The target is a 2Fe-2S iron-sulfur cluster binding domain-containing protein from Actinomycetes.

Target sequence: MRTINFTLADGTVRTVEGADGESLMRIALGNDVPGIIGECGGELSCGTCHVYVDAQWTGKLPPQSADEADLMDMMDSYRPEASRLGCQIRACAELDGLTVEVAPDN

Starting minibinder: GRHKRRLKRIYKKLREKIREIARRPFDSERARLRAMRDALEDFERDIDDLLRDAGLPSVLPGTADEFVSAGLGFIYLFLIILRTKRALQ

Co-folded model of the target and the binder:
Amino acid sequence: MRTINFTLADGTVRTVEGADGESLMRIALGNDVPGIIGECGGELSCGTCHVYVDAQWTGKLPPQSADEADLMDMMDSYRPEASRLGCQIRACAELDGLTVEVAPDN
Amino acid sequence: GRHKRRLKRIYKKLREKIREIARRPFDSERARLRAMRDALEDFERDIDDLLRDAGLPSVLPGTADEFVSAGLGFIYLFLIILRTKRALQ
């Protein structure tokens, strides 16, 4: 089990556990984390699992695909340095303790 | 540019509709798919209006009805977004 920290819109932090290989979107949904919807089930196109990855963690993530980047560029809340879709990040040992902020307008 | 800002507004409008559909109870899966099809048809029109105003041809890969009926509604949305971005470059 891996620890994931979700900072919510009101500033509170939800600390949850997820299994290795689970996406952050699925972990958030399974733990009722407010503000994560995931309507498309991980198909990228709905943009409803948007998070800002804390700067200390960005270098440990897999590279963002061109498709993810192209979709995220369409969102007003997009921050190129921090924005990722939670469906594209999977819990693993390298990401144990991962800290993200739930983006607005999911 | 102004066309990219319009594309962002069209996408935001669709995302808000998708969220509303996700929260609404439906009597059947067929009723939910009709609502999704209707949302994507509005999106199609907005995209074609944008492209026409920009002097560009349509990029629609088919119809919303075809793709939603095949369980491919979100793939349809994704293809249209990518094609539209490329056309506007």

All structures and binding outcomes here are computed predictions, with no experiments behind them.

The first mutant is p.Tyr11Phe/p.Ala22Met/p.Gly73Pro. Binder Tyr11 hydrogen-bonds to the target's Ser45 backbone and rests against its Leu71 and Met74, while binder Ala22 meets target Glu39. The prediction is essentially unchanged, so the starting design remains the baseline. Phe11 keeps the packing without the hydrogen bond, suggesting that the hydroxyl is dispensable.

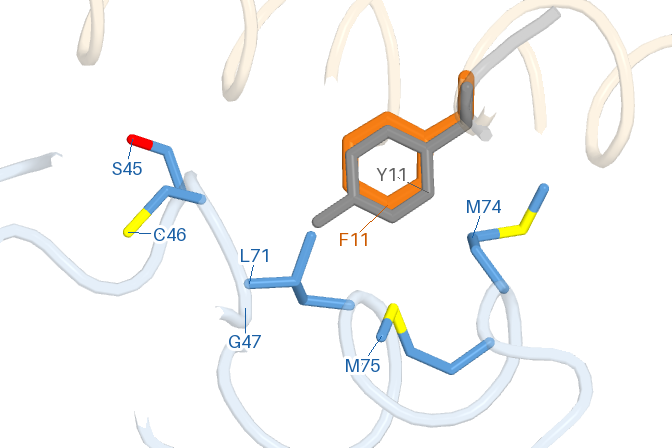
The p.Tyr11Phe site, with the old side chain gray, the new one orange, and target residues including Ser45, Leu71 and Met74 blue. Here and below, any dashes link polar atoms that lie close in one sampled model; the text goes by what most predictions agree on, which may be fewer bonds.

In p.Tyr11Arg/p.Phe78Trp/p.Leu82Met, the same tyrosine changes along with binder Phe78, which lies against target Ser45 and Asp67, and Leu82, which meets target Asp70. The set is predicted to be harmless but no improvement, and is not kept. Trp78 reaches target Cys46, Leu71 and Met74, but binder Arg11 makes little contact and Arg15 loses hydrogen bonds. These effects may cancel.

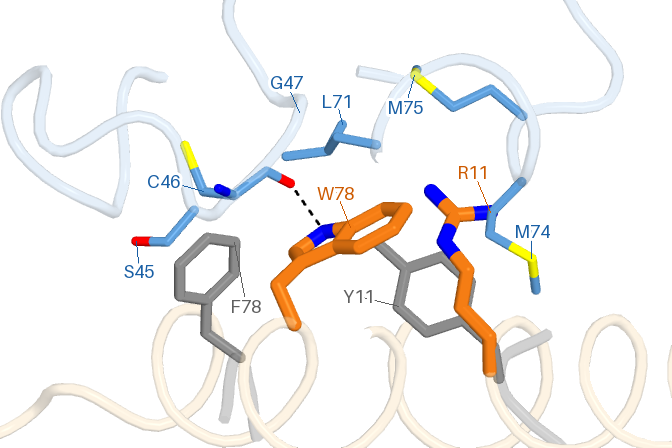
Substitutions p.Phe78Trp/p.Tyr11Arg near target Cys46, Leu71 and Met74, with the old binder overlaid on the new pose.

Next comes p.Tyr11Leu/p.Arg15Glu/p.Phe74Ile/p.Leu82Val. Binder Arg15 hydrogen-bonds to the target backbone at Cys46, Gly47 and Asp105, and binder Phe74 covers target Glu39, Cys40 and Cys46. The result is a large predicted loss, with no reliable binding geometry. Glutamate cannot donate arginine's hydrogen bonds and may be repelled by this acidic surface, though the smaller hydrophobic residues could also contribute.

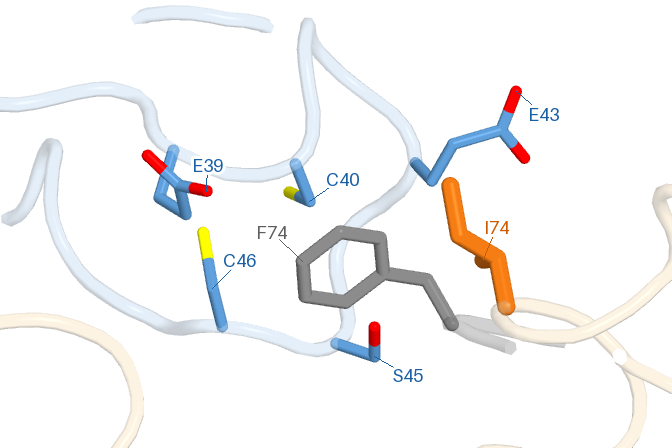
Substitution p.Phe74Ile overlaid on the earlier pose, beside target Glu39, Cys40 and Cys46.

Mutant p.Arg19Lys/p.Ile75Lys/p.Leu77Met replaces an arginine bonded to the target's Asn106 backbone, an isoleucine grazing its Glu43 and a leucine against its Ser45. It ranks better and becomes the baseline. Lys19 bonds to the backbones of both target Asp105 and Asn106 and lies along Ile37 and Thr48. The slimmer side chain may fit this spot better, although its effect is not isolated.

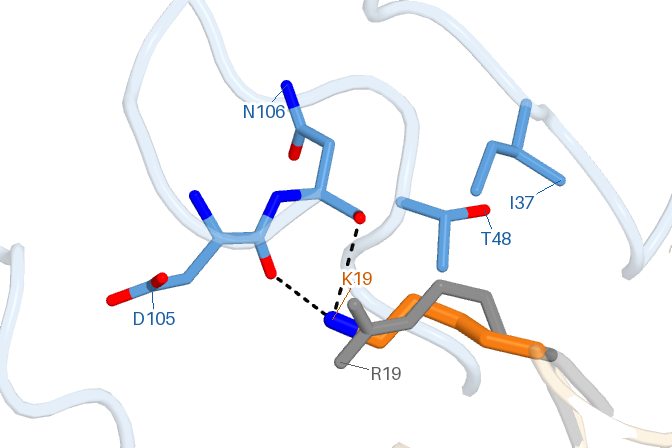
Substitution p.Arg19Lys among target Ile37, Thr48, Asp105 and Asn106.

On that background, p.Tyr11Phe/p.Leu72Asp/p.Phe78Trp/p.Ile81Val changes two aromatics that touch target Ser45, a loop leucine with no lasting contact, and an isoleucine that skims target Leu71 and Met74. This is a predicted gain, and all four substitutions carry forward. Phe11 and Trp78 both contact target Leu71 and Met74, Val81 settles against that methionine, and binder Arg23 gains a salt bridge to target Glu39. Fuller burial of the target helix's hydrophobic face is a plausible reason.

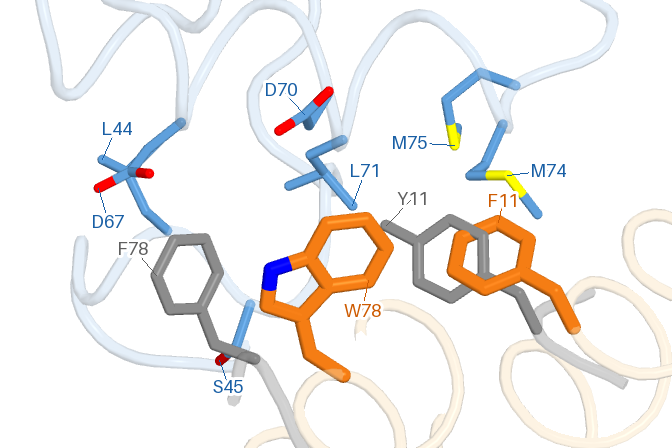
Substitutions p.Phe78Trp/p.Tyr11Phe with target Ser45, Leu71, Met74 and Met75.

All of p.Leu7Trp/p.Phe11Leu/p.Lys19Tyr/p.Arg23Tyr falls in the binder's first helix, where Leu7 and Phe11 touch target Met74, and Lys19 and Arg23 bond to the target's C-terminal backbone. It ranks far worse, and no dependable complex emerges. Trading two positive charges for bulky rings near acidic residues probably hurts, as may the altered packing.

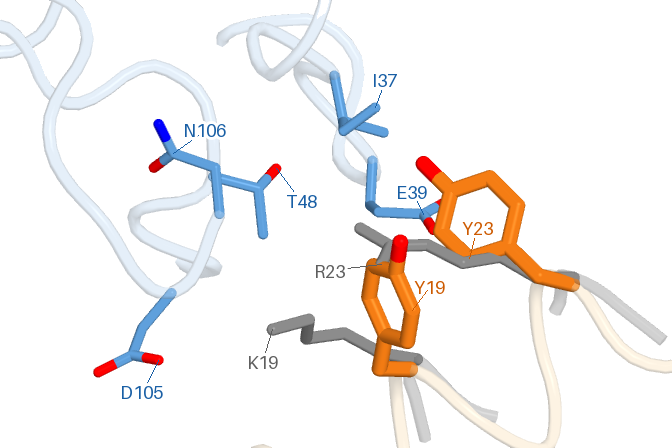
Substitutions p.Arg23Tyr/p.Lys19Tyr placed on the earlier pose, near target Glu39, Asp105 and Asn106.

With p.Glu16Lys/p.Lys19Arg/p.Met77His/p.Val81Ile, the main contacts involved are Lys19's with target Thr48, Asp105 and Asn106, and Val81's with target Met74. The mutant comes out far behind in the prediction. The binder shifts, Arg19 only brushes the target's C-terminus, and binder Arg23 loses its salt bridge. Extra bulk at positions 19 and 81 may disturb the seating.

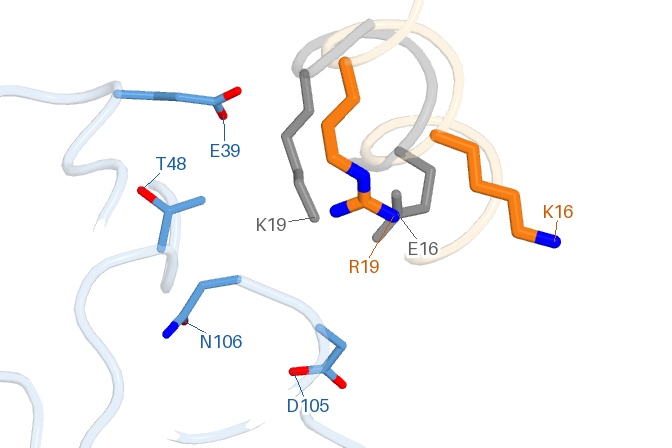
Substitutions p.Lys19Arg/p.Glu16Lys with target Thr48, Asp105 and Asn106.

Mutant p.Leu7Gln/p.Lys12Leu/p.Phe74Leu/p.Lys85Pro alters two packing residues and two lysines: Lys12 pairs with target Asp76, and Lys85 with target Asp70 and Asp73. It is expected to be a much weaker binder and cannot be placed with confidence. Lost charge pairing, reduced packing and a proline in the fourth helix are all candidate causes.

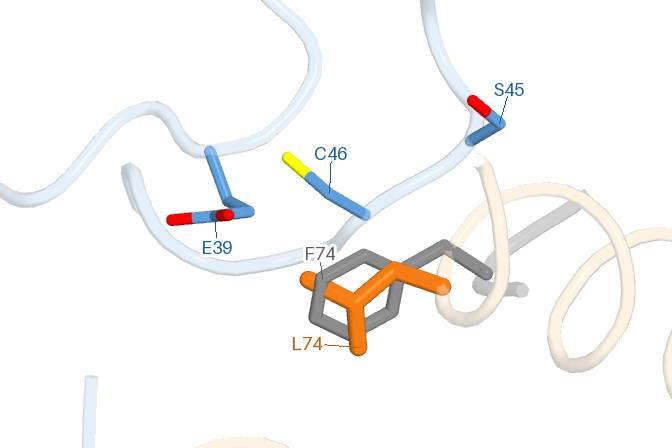
Substitution p.Phe74Leu beside target Glu39, Ser45 and Cys46.

In p.Lys8Trp/p.Arg23Phe/p.Lys75Gln/p.Trp78Met, the outgoing Lys8 and Trp78 both touch target Met74, and Arg23 pairs with target Glu39. The combination is predicted to be very harmful. There is no trustworthy geometry to inspect, but removing three positive charges and the broad indole ring plausibly costs both attraction and fit.

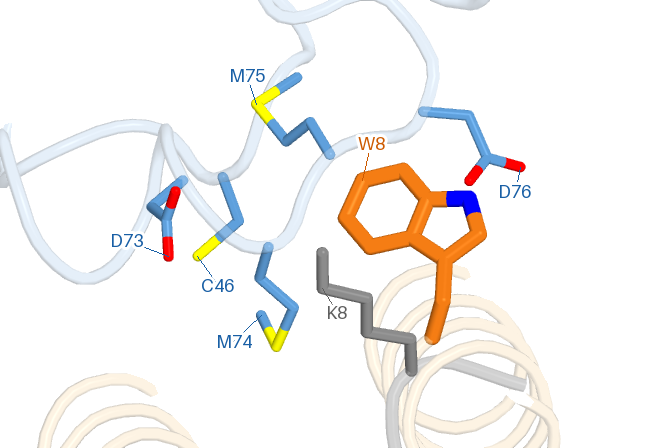
Substitution p.Lys8Trp near target Asp73, Met74 and Asp76.

Mutant p.Lys8Asn/p.Phe11Tyr/p.Glu16Ala/p.Arg86Glu changes two neighbors of target Met74, a glutamate without lasting contact and an arginine just reaching target Asp70. It ranks worse. Asn8 bonds to the target's Met74 backbone, but Tyr11 misses target Met75, and binder Lys4 and Leu7 lose their contacts. Looser packing, or the new acid near target Asp70, may be responsible.

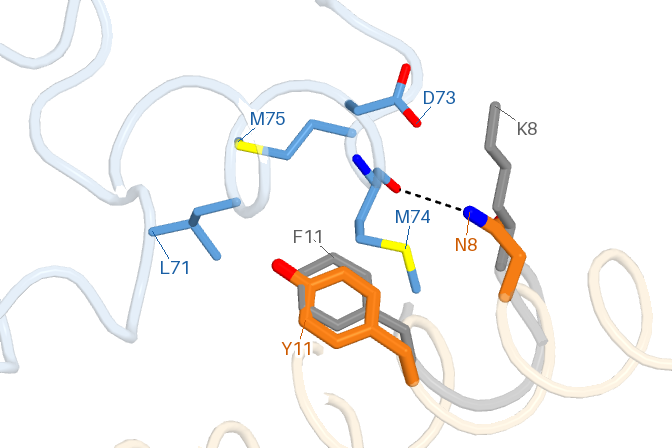
Substitutions p.Phe11Tyr/p.Lys8Asn with target Leu71, Met74 and Met75.

For p.Lys12Tyr/p.Glu16Asp/p.Ala22Phe/p.Met77Val, the only firm existing contact is Lys12's salt bridge to target Asp76. A large predicted loss follows. Tyr12 bonds to that aspartate's backbone and Phe22 leans on target Glu39, but the binder moves and its Arg15 lets go of target Cys46. The new rings may be accommodated at the expense of existing contacts.

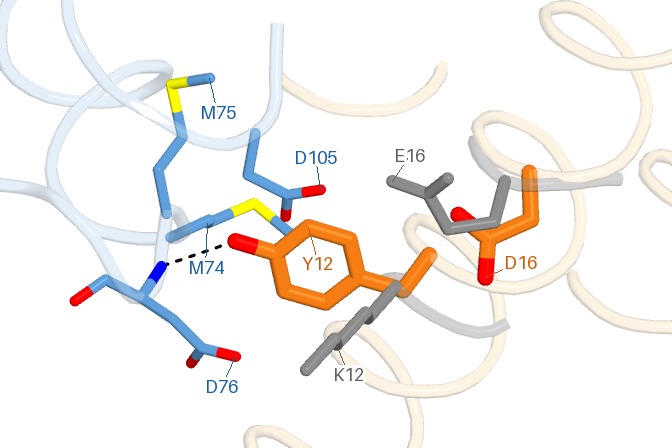
Substitutions p.Lys12Tyr/p.Glu16Asp near target Asp76 and Asp105.

Mutant p.Lys4Glu/p.Lys75Ile/p.Trp78Phe replaces a lysine paired with target Asp73, another grazing target Glu43, and the tryptophan spanning target Ser45, Asp70, Leu71 and Met74. It comes out behind in the prediction. Glu4 finds no partner, and Phe78 falls short of target Met74. Both the charge reversal and the smaller ring could matter.

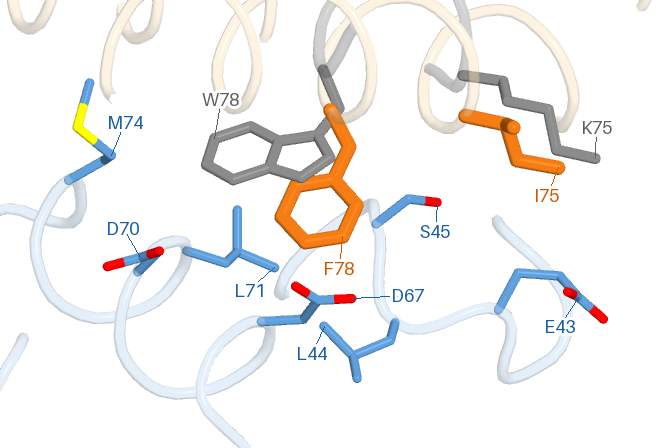
Substitutions p.Trp78Phe/p.Lys75Ile with target Glu43, Ser45, Leu71 and Met74.

Then p.Lys12Ser/p.Arg15Tyr/p.Leu82Val/p.Lys85Leu swaps the backbone-binding arginine and three residues that meet target Asp70, Asp73 or Asp76. A weaker binder is expected. Val82 and Leu85 lose touch with the target, while Tyr15 bonds to its Gly47 and Thr48 backbones. Tyrosine may partly stand in for arginine without making up for the missing salt bridges.

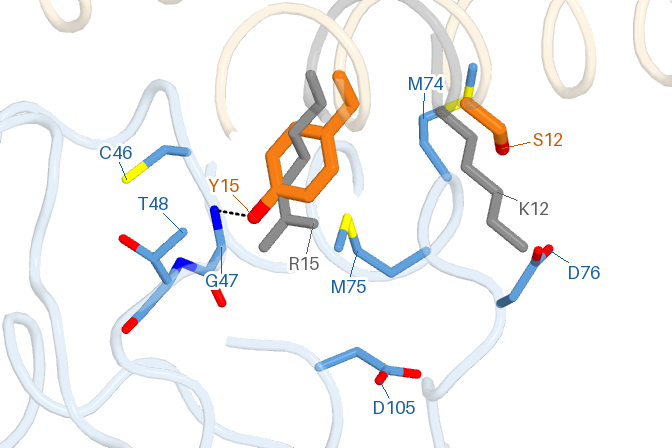
Substitutions p.Arg15Tyr/p.Lys12Ser near target Gly47, Thr48 and Asp76.

In p.Leu7Ser/p.Lys8Arg/p.Lys12Leu/p.Phe74Pro, the first three positions contact target Met74 or Asp76, and Phe74 covers target Glu39, Ser45 and Cys46. This ranks far worse and yields no credible placement. Proline cannot supply the ring's surface and may distort the helix, though the other substitutions could share the blame.

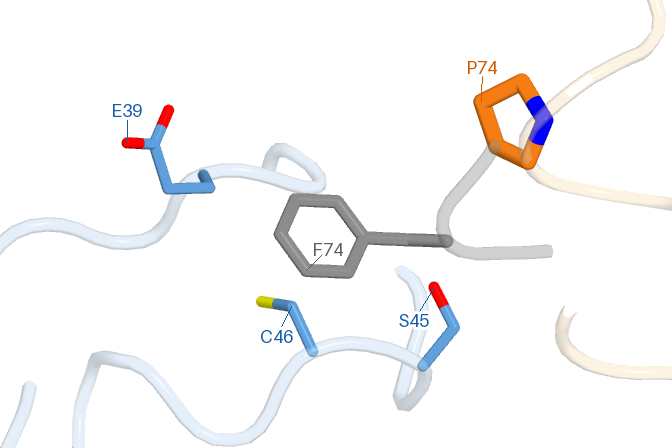
Substitution p.Phe74Pro superimposed on the earlier pose, by target Glu39, Ser45 and Cys46.

Of the residues changed in p.Lys19Arg/p.Leu56Lys/p.Lys75Thr, only Lys19 engages the target closely, at Thr48, Asp105 and Asn106. The set is predicted to be harmful. Arg19 keeps the hydrogen bond to target Asn106 but not to Asp105, and binder Lys85 parts from target Asp73. This is consistent with a preference for lysine at position 19.

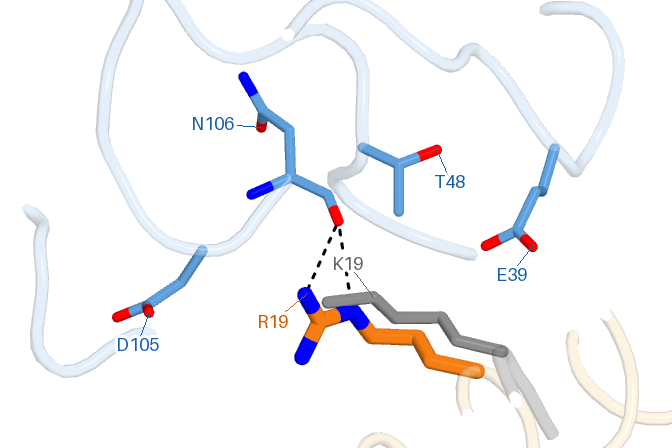
Substitution p.Lys19Arg beside target Thr48, Asp105 and Asn106.

Mutant p.Leu7Phe/p.Lys19Arg/p.Lys75Tyr combines that arginine with rings replacing Leu7, against target Met74, and Lys75, near target Glu43 and Ser45. The predicted loss is large, and the binding geometry is uncertain. Since the previous mutant also has Arg19 and suffers less, the added rings probably contribute.

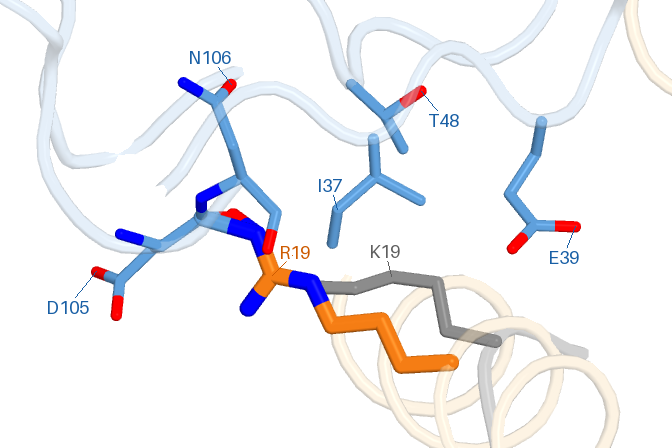
Substitution p.Lys19Arg with target Ile37, Glu39, Asp105 and Asn106.

The substitutions p.Gly1Ser/p.Asp27Glu/p.Leu33Glu sit at the binder's N-terminus, in a loop and in its second helix, all without lasting target contact. The mutant comes out ahead in the prediction and becomes the baseline. The new residues make no lasting contact either, so the interface does not explain the gain.

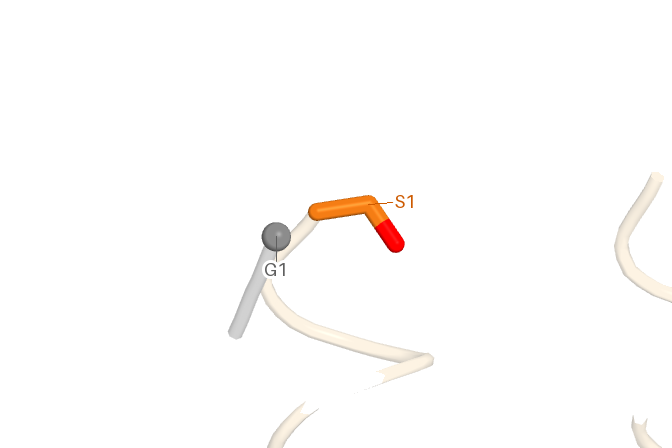
Substitution p.Gly1Ser, with no target residue close enough to draw.

From there, p.Arg15Met/p.Lys75Arg/p.Val81Ile changes the arginine bonded to target Cys46, Gly47 and Asp105, a peripheral lysine, and the valine on target Met74. It ranks far worse. Met15 merely skims target Gly47 and Thr48, the binder shifts, and its Arg23 loses target Glu39. Methionine's inability to donate side-chain hydrogen bonds is a likely factor.

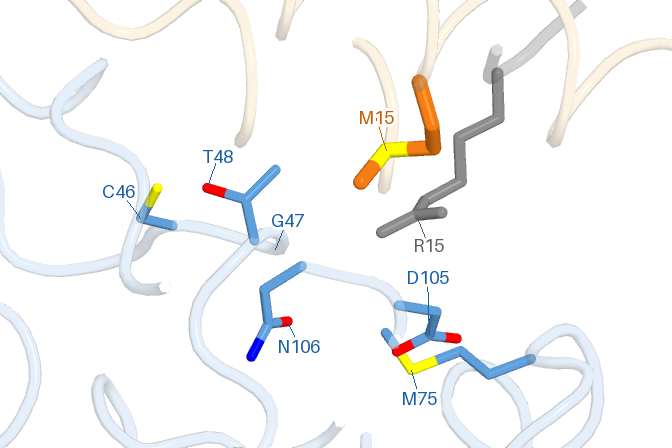
Substitution p.Arg15Met near target Cys46, Gly47 and Asp105.

Mutant p.Lys12Tyr/p.Arg15His/p.Arg23Gln replaces that same arginine and the salt-bridge partners of target Asp76 and Glu39. It is expected to bind much more weakly. Tyr12 bonds to the target's Asp76 backbone, but His15 makes only glancing contact and Gln23 has no stable partner. The first helix seems to need both reach and positive charge.

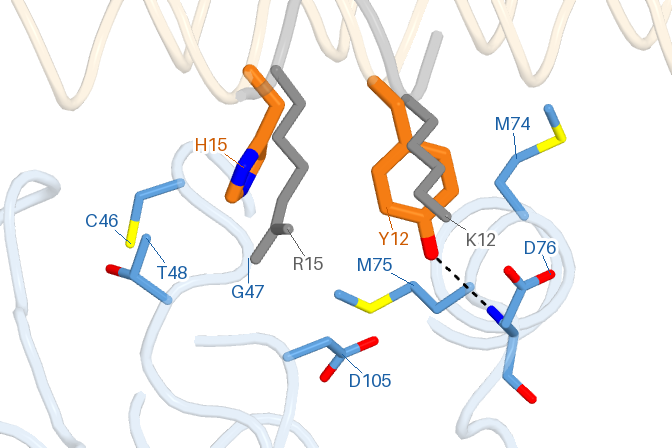
Substitutions p.Arg15His/p.Lys12Tyr with target Cys46, Gly47, Asp76 and Asp105.

The best design overall combines p.Arg19Lys/p.Ile75Lys/p.Leu77Met, p.Tyr11Phe/p.Leu72Asp/p.Phe78Trp/p.Ile81Val and p.Gly1Ser/p.Asp27Glu/p.Leu33Glu. It ranks far better than the start and has a confidently predicted interface.

Final sequence: SRHKRRLKRIFKKLREKIKEIARRPFESERARERAMRDALEDFERDIDDLLRDAGLPSVLPGTADEFVSAGDGFKYMWLIVLRTKRALQ

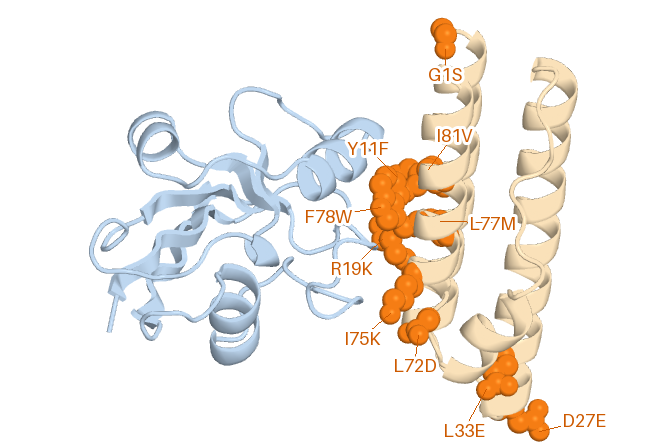
The final complex, with the target pale blue, the binder pale orange and side chains that differ from the start as orange spheres.

Against this target, the predictions favor a hydrophobic center edged with positive charge, although every substitution is tested in a group and individual preferences remain inferences. Binder Phe11 and Trp78 cover target Leu71 and Met74, supported by the binder's smaller Leu7 and Val81. Binder Phe74 supplies a ring against target Glu39, Ser45 and Cys46.

Around that center, the predictions favor long basic side chains. Binder Arg15 bonds to the target backbone at Cys46, Gly47 and Asp105, and lysine appears preferable to arginine at binder position 19. Binder Lys4, Lys12 and Arg23 pair with target Asp73, Asp76 and Glu39 respectively, while binder Lys85 and Arg86 meet target Asp70.

The changes to avoid, going by the lower-ranked mutants, are neutralizing or reversing those charges, replacing binder Phe74, shrinking binder Trp78, and putting bulky rings at binder positions 7, 12 or 23.